The target is a bacterial SET domain-containing protein.

Target sequence: MASSNLYDIRIKKTEAGLGLVSFSFIKKGKTIIEYVGHRVSTKNDLRNRYIFNVNKRIDIDGSPRWNKARYINHSCRPNCEALERRGRIFIVSKRSIQSGEELLFNYGKEYFDEYIKTSGCCCEKCN

Starting minibinder sequence: PSRRELLELRRELIEARRQVAALMAKRGQFSDEEVVRLATGAELLEVMLDAVDKALAGKGKVTDEEFQDYREKVEWIQSFERYLSQ

In silico complex, binder last:
Amino acid sequence: MASSNLYDIRIKKTEAGLGLVSFSFIKKGKTIIEYVGHRVSTKNDLRNRYIFNVNKRIDIDGSPRWNKARYINHSCRPNCEALERRGRIFIVSKRSIQSGEELLFNYGKEYFDEYIKTSGCCCEKCN
Amino acid sequence: PSRRELLELRRELIEARRQVAALMAKRGQFSDEEVVRLATGAELLEVMLDAVDKALAGKGKVTDEEFQDYREKVEWIQSFERYLSQ
């Protein structure tokens, strides 16, 4: 029951808008949260900020507001990565994450060029 | 957004928070998935309310884009609360 939430991860306001912050220490290589939403065919070619490509056939539309992983902001120097496993996308730590750190992953170059490059990247490396 | 708009949003946030608390007290009537969605709504309400309160106190800023986003989230939360209250 309560053990399904191994880490205390909370939505907080950041300089980039809403973000996701860990209030737990997380060792490297740990699965933190799943990127969830509506599973749709890649043939639909949906275009919004929260479309996550899973494979050649499937996208996940993560725009539902209850998908907490949608609040993870982009960084060119991320502490997390998104990994595909049997059609599902999981956010996994790339290094130890301290309490108080914002979760960040690299959205990928195509997304960056479309949604981030023109509005400016807010991550520490680019600013 | 204007001060008037922020005060109006604040009122809506407070009312939605009261309703979430009432529904959480009855969470045994809902599926696990519905409880998770309600809990996410509760988190969003607290974050948005804090941001609005800080902006009203001159200790932060809510941009027009953020204000629009907050209103959309409140509308979703209120709709979900009505769904659960049936």

All structures and effects described here come from computer predictions, not from measurements.

What happens in the first trial, when the binder receives Arg37Thr, Val47Trp and Glu72Trp together? The modelled interface deteriorates sharply. In the starting design, our template, these residues touch the target's Trp66, its Lys12 and Lys13, and its Arg65, respectively. The variant has no reliable placement on the target. Added bulk or the loss of Glu72's salt bridge could be responsible, but the replacements cannot be judged separately.

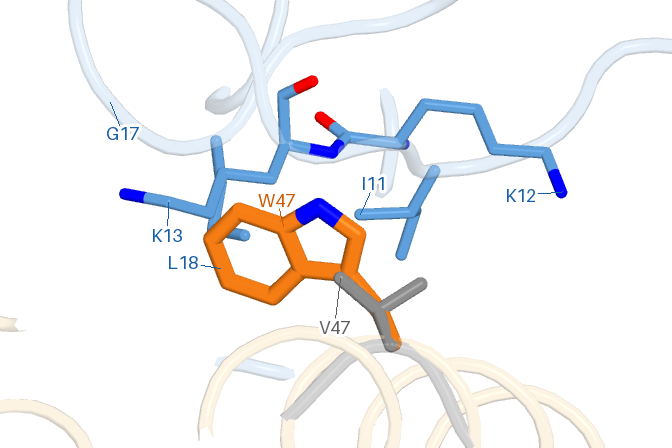
Val47Trp, overlaid on the template's pose near target Ile11, Lys12 and Lys13, with the old side chain gray, the new one orange and target residues blue. The close-ups each come from a single predicted structure, whose polar contacts are dashed; only those that persist from model to model count as bonds in the text.

How does Lys73Arg, in the binder's third helix, fare? Predicted binding is greatly reduced. Lys73 lies against the target's Leu18, Arg65 and Tyr71, with its positive charge close to those of Arg65 and Arg70. Arginine keeps that charge on a larger group, which may worsen an awkward fit, though no dependable pose is available to show it.

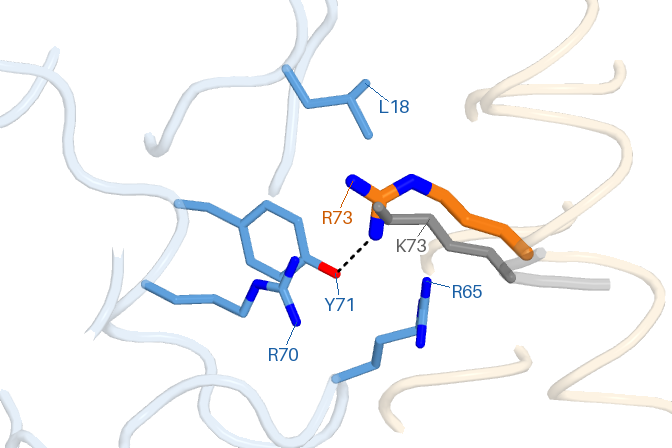
Lys73Arg among target Leu18, Arg65, Arg70 and Tyr71.

What about combining Met48Arg, Lys73Phe and Trp76Tyr? This is expected to be a much weaker binder. In the template, Met48 has no lasting target contact, Lys73 sits by the target's Arg65, and Trp76 rests against both Arg65 and Trp66. The variant's position is uncertain, and the result condemns none of the three replacements individually.

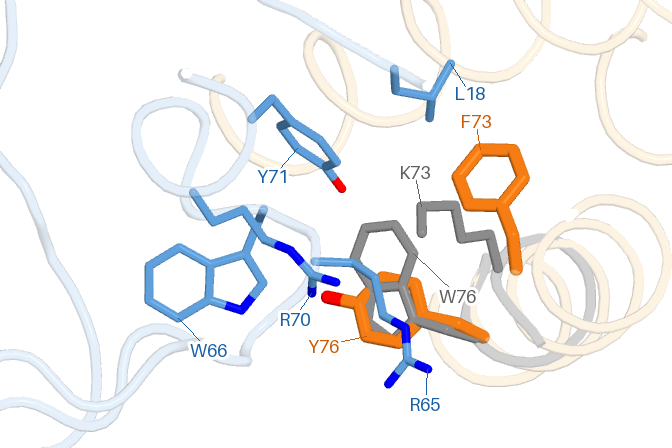
Lys73Phe and Trp76Tyr, overlaid on the template's pose near target Leu18, Arg65, Trp66, Arg70 and Tyr71.

Does Gln19Glu, in the binder's first helix, make a difference? Predicted binding falls steeply, and the complex is no longer modelled with confidence. The replacement turns a neutral amide into an acid, but Gln19 makes no consistent contact with the target, so contacts do not explain the outcome.

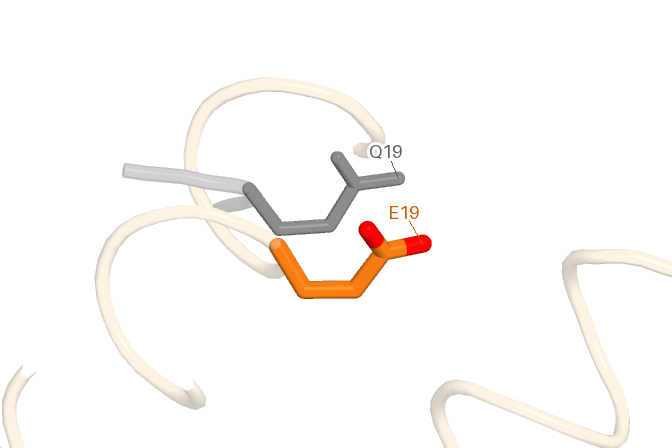
Gln19Glu, with no target residue close enough to be drawn.

What does Tyr70Met do in the binder's third helix? The modelled interface deteriorates badly. The binder's Tyr70 only grazes the target's Lys13, and the methionine variant finds no convincing pose. Perhaps the rigid ring supports the binder's shape better than a flexible chain does, but so light a contact explains little.

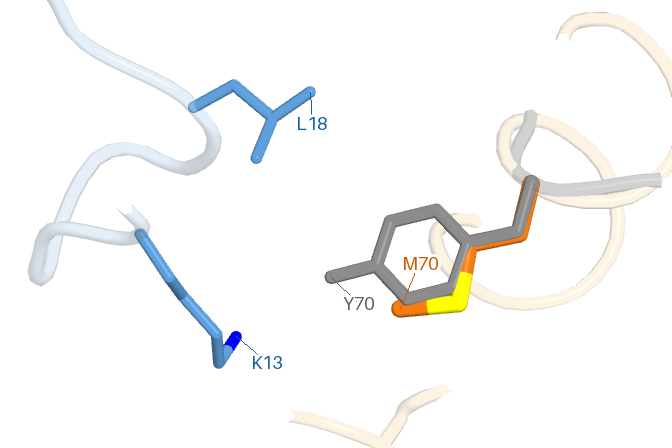
Tyr70Met, overlaid on the template's pose near target Lys13 and Leu18.

How does the second helix take Arg37Ile? Predicted binding is reduced. Arg37 lies against the target's Trp66. Isoleucine keeps that contact and also reaches Arg65, while the binder's Val36 now meets Trp66. Elsewhere, the binder's Lys73 is no longer close to the like charges of target Arg65 and Arg70, but Glu72 loses its salt bridge to Arg65. That loss may outweigh the extra packing.

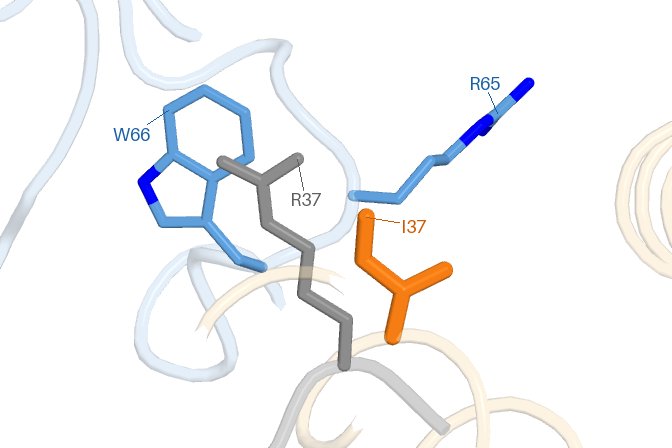
Arg37Ile beside target Arg65 and Trp66.

And if Arg37Ala, Thr40Ile and Glu43Arg are made at once? The design is expected to bind far more weakly, and its pose is unresolved. In the template, Arg37 and Thr40 touch the target's Trp66, while Glu43 hydrogen-bonds to the backbone of Ile11 and forms a salt bridge with Lys68. Putting a positive charge beside that lysine is a plausible cause, though this trial does not isolate it.

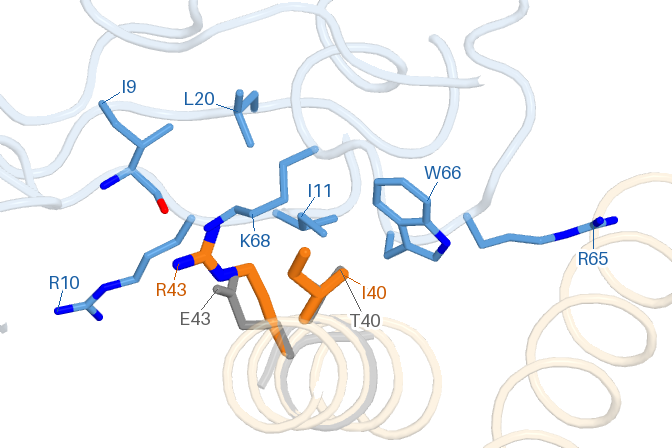
Glu43Arg and Thr40Ile, overlaid on the template's pose near target Ile11, Trp66 and Lys68.

What comes of reversing a charge with Arg37Glu? The modelled interface deteriorates, leaving no trustworthy pose. Arginine's long chain and flat, positive tip can lie favorably against an aromatic ring such as the target's Trp66. Neither glutamate nor isoleucine offers that combination, which may be why both fall short of the template.

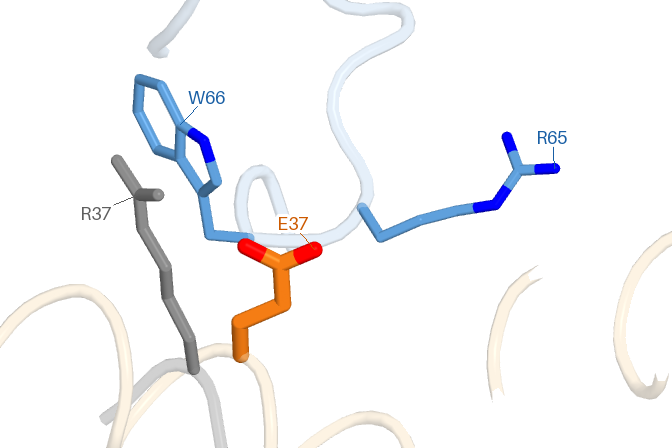
Arg37Glu near target Arg65 and Trp66.

Where do Arg37Pro, Leu44Ile and Glu66Asp lead? They lead to a large reduction in predicted binding. The original residues touch the target's Trp66, nestle against its Ile11 and Tyr71, and pair with its Lys13, respectively. Proline tends to disturb helices, isoleucine branches closer to the backbone than leucine, and aspartate is shorter than glutamate. With the variant's placement in doubt, any of these could matter.

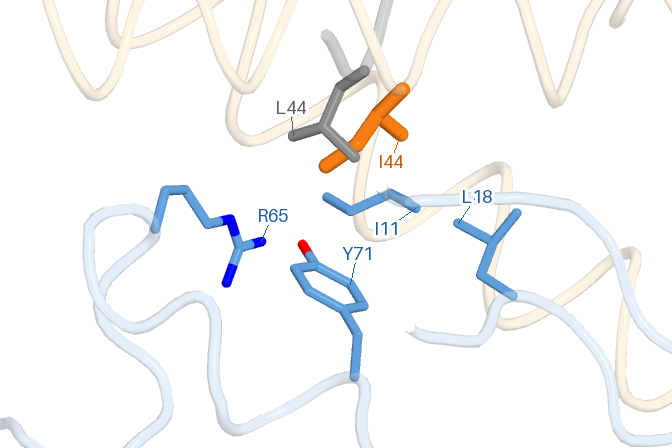
Leu44Ile near target Ile11, Leu18, Arg65 and Tyr71.

What does Glu66Asp do by itself? It too is expected to be a much weaker binder, with no settled pose, so this replacement alone suffices for a large loss. The binder's Glu66 forms a salt bridge with the target's Lys13. Aspartate keeps the charge but is one carbon shorter and less suited to a helix, suggesting that reach or helix stability matters here.

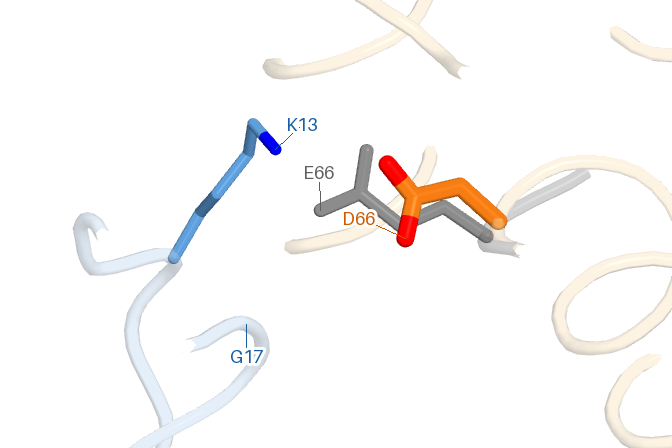
Glu66Asp, overlaid on the template's pose near target Lys13 and Gly17.

How does the set Arg37Asp, Thr40Tyr and Tyr70Phe compare with the template? Predicted binding is far lower. The first two replacements alter residues touching the target's Trp66, and the third removes a hydroxyl from a ring that skims its Lys13. Losing Arg37 has been costly before, and tyrosine may crowd position 40, but the variant cannot be placed well enough to check.

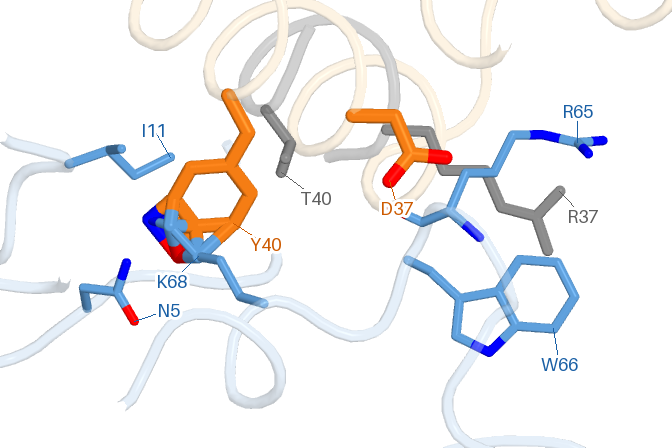
Thr40Tyr and Arg37Asp near target Ile11, Arg65, Trp66 and Lys68.

What is the effect of Glu72Gln, in the third helix? The modelled interface deteriorates severely, and the pose becomes uncertain. Glutamine is nearly the same size as glutamate but has no charge, so it cannot preserve the salt bridge to the target's Arg65. The comparison suggests that the negative charge itself is valuable.

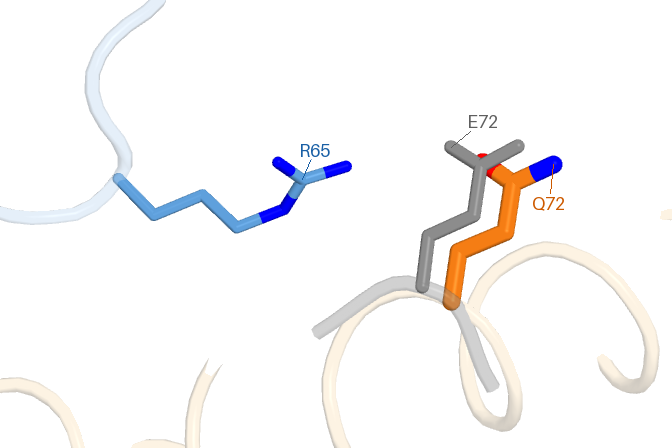
Glu72Gln beside target Arg65.

How does Ala51Met, in the second helix, turn out? A much weaker binder is predicted. Ala51 sits against the target's Lys13 with only a methyl group for a side chain. Methionine may be too long for that space, although a clash remains an inference without a credible pose.

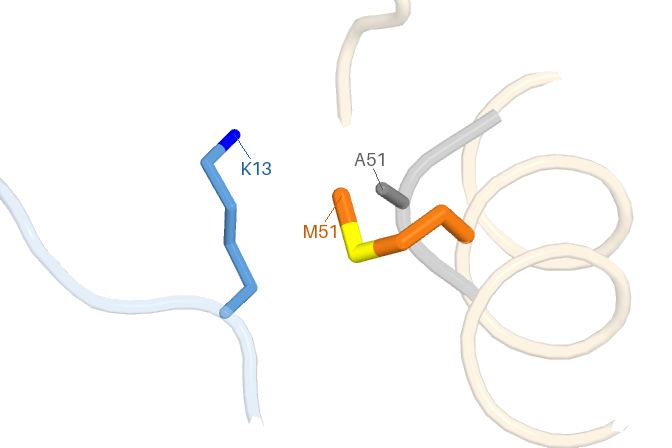
Ala51Met beside target Lys13.

What follows from Leu44Met, Glu66Ala and Glu72Asp? Predicted binding is heavily reduced. The trial reshapes the side chain touching the target's Ile11 and Tyr71, removes the acid paired with its Lys13, and shortens the one paired with its Arg65. The new contacts cannot be determined, but the loss agrees with the sensitivity of both glutamates to single replacements.

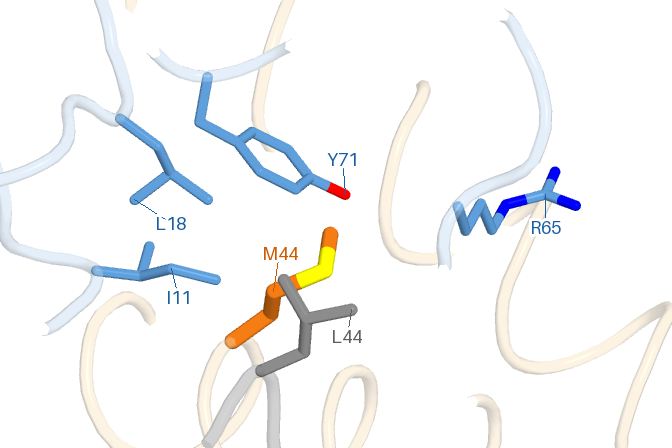
Leu44Met near target Ile11, Leu18, Arg65 and Tyr71.

What happens with Lys73Phe alone? The modelled interface improves greatly, and this variant becomes the template. Phenylalanine still touches the target's Arg65, though it gives up lysine's contacts with Leu18 and Tyr71. The binder's Asp69 gains a salt bridge to Arg65, and its Thr40 now meets the target's Lys68.

Removing a positive charge from beside target Arg65 and Arg70 probably drives the gain, which also fits the poor showing of arginine at this position. The earlier trial containing Lys73Phe evidently suffered from one or both of its companion replacements.

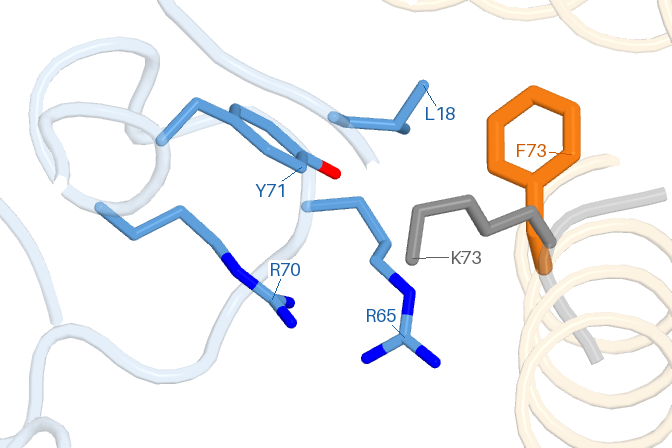
Lys73Phe among target Leu18, Arg65, Arg70 and Tyr71.

On this template, what do Glu43Lys, Leu44Phe and Glu72Tyr bring? Predicted binding drops drastically, with no clear pose. Glu43 had engaged the target's Ile11 and Lys68, Leu44 its Ile11 and Tyr71, and Glu72 its Arg65. The trial removes the acids from both salt bridges and adds bulk at a hydrophobic contact, so several causes are possible.

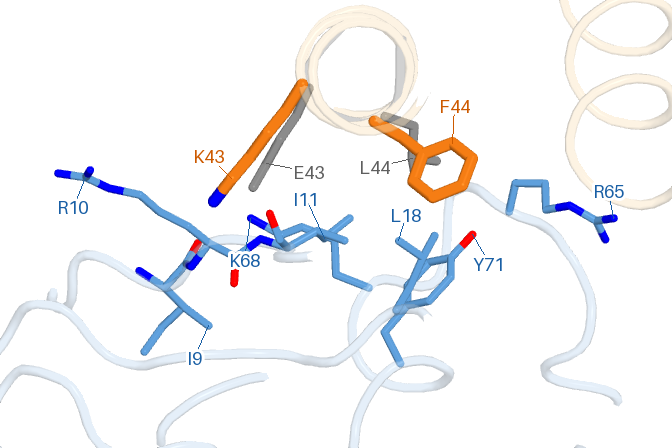
Leu44Phe and Glu43Lys, overlaid on the template's pose near target Ile11, Arg65, Lys68 and Tyr71.

How does Thr40Ile fare as a single replacement? It is expected to be a stronger binder and is carried forward in the template alongside Phe73. Isoleucine touches the same target residues as threonine, Trp66 and Lys68. Its larger, wholly nonpolar side chain probably fits better against the tryptophan ring and the lysine's carbon chain. Its earlier appearance, with other replacements on another template, gave no sign of this benefit.

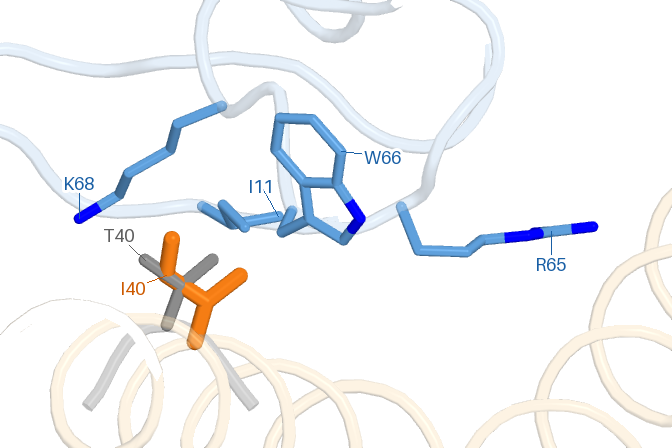
Thr40Ile near target Ile11, Arg65, Trp66 and Lys68.

What results from Asp69Glu, Phe73Ala and Trp76Glu, all in the third helix? Predicted binding is improved, and all three enter the template. Where Asp69 paired only with the target's Arg65, Glu69 also forms a salt bridge with Arg70 and a hydrogen bond with Tyr71. Ala73 still touches Arg65. Glu76 gives up tryptophan's contact with the target's Trp66 but meets Pro64 and engages Arg65 through packing, a salt bridge and a hydrogen bond to its backbone. The binder's Leu44 now reaches Arg65 too.

Acids appear to suit this positive patch, and an aromatic ring at position 73 is dispensable in this setting. The credit belongs to the set, since none of these replacements is tested alone.

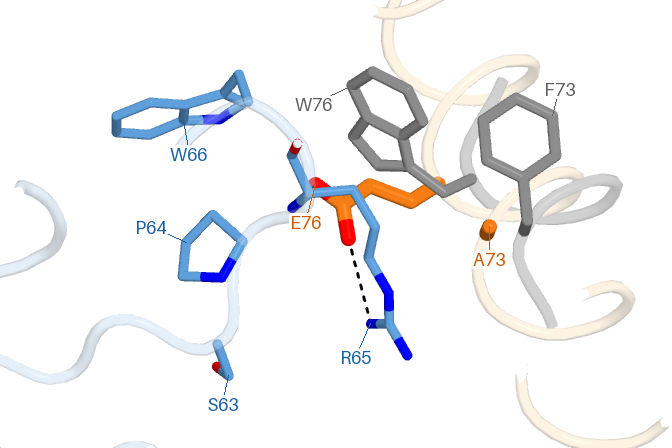
Trp76Glu and Phe73Ala near target Ser63, Pro64, Arg65 and Trp66.

What does Glu81Gln do, farther along the third helix? Predicted binding is essentially unchanged, and the template stays as it is. Neither side chain keeps up a contact with the target. The same chemical change was costly at position 72, where the acid had a partner.

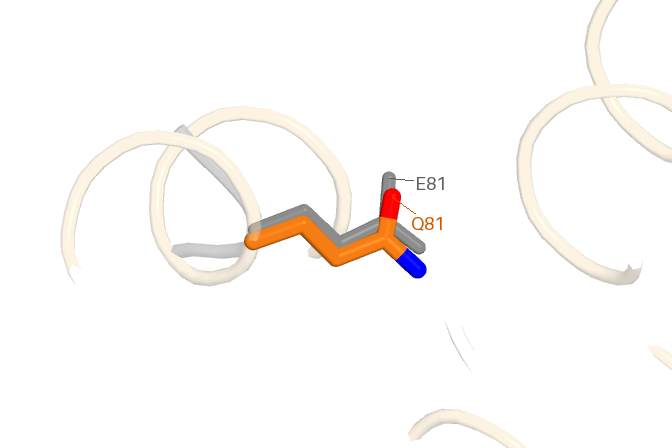
Glu81Gln, with no target residue close enough to be drawn.

The best design therefore differs from the start by Thr40Ile, Asp69Glu, Lys73Ala and Trp76Glu. It is expected to be a much stronger binder, and its interface is modelled with confidence.

Final sequence: PSRRELLELRRELIEARRQVAALMAKRGQFSDEEVVRLAIGAELLEVMLDAVDKALAGKGKVTDEEFQEYREAVEEIQSFERYLSQ

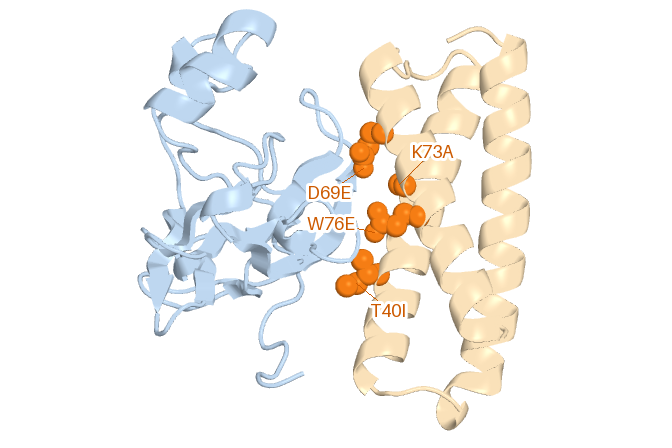
The final complex, with the target pale blue, the binder pale orange and side chains that differ from the start as orange spheres.

For this target, the predictions favor acidic side chains facing its arginines and lysines. In the binder's third helix, Glu69, Glu72 and Glu76 surround the target's Arg65, with Glu69 also reaching Arg70 and Tyr71. Between them, position 73 does best uncharged. The binder's Glu66 pairs with target Lys13 and its Glu65 with target Arg49, while its Tyr70 rests against Leu18 and its Lys61 makes a backbone hydrogen bond with Lys13.

The second helix supplies most of the nonpolar contact. The predictions favor arginine at position 37 and isoleucine at 40 against the target's Trp66, and a small residue at 51 against its Lys13. The best design also retains Glu43 for target Ile11 and Lys68, Leu44 for Ile11, Arg65 and Tyr71, and Val47 for Lys12, although these positions were changed only in combinations.

The predictions argue against a positive charge at binder position 73, shortening Glu66, neutralizing Glu72, or putting methionine at 51 or 70. They also disfavor Gln19Glu, a reminder that a residue without target contacts is not always free to change.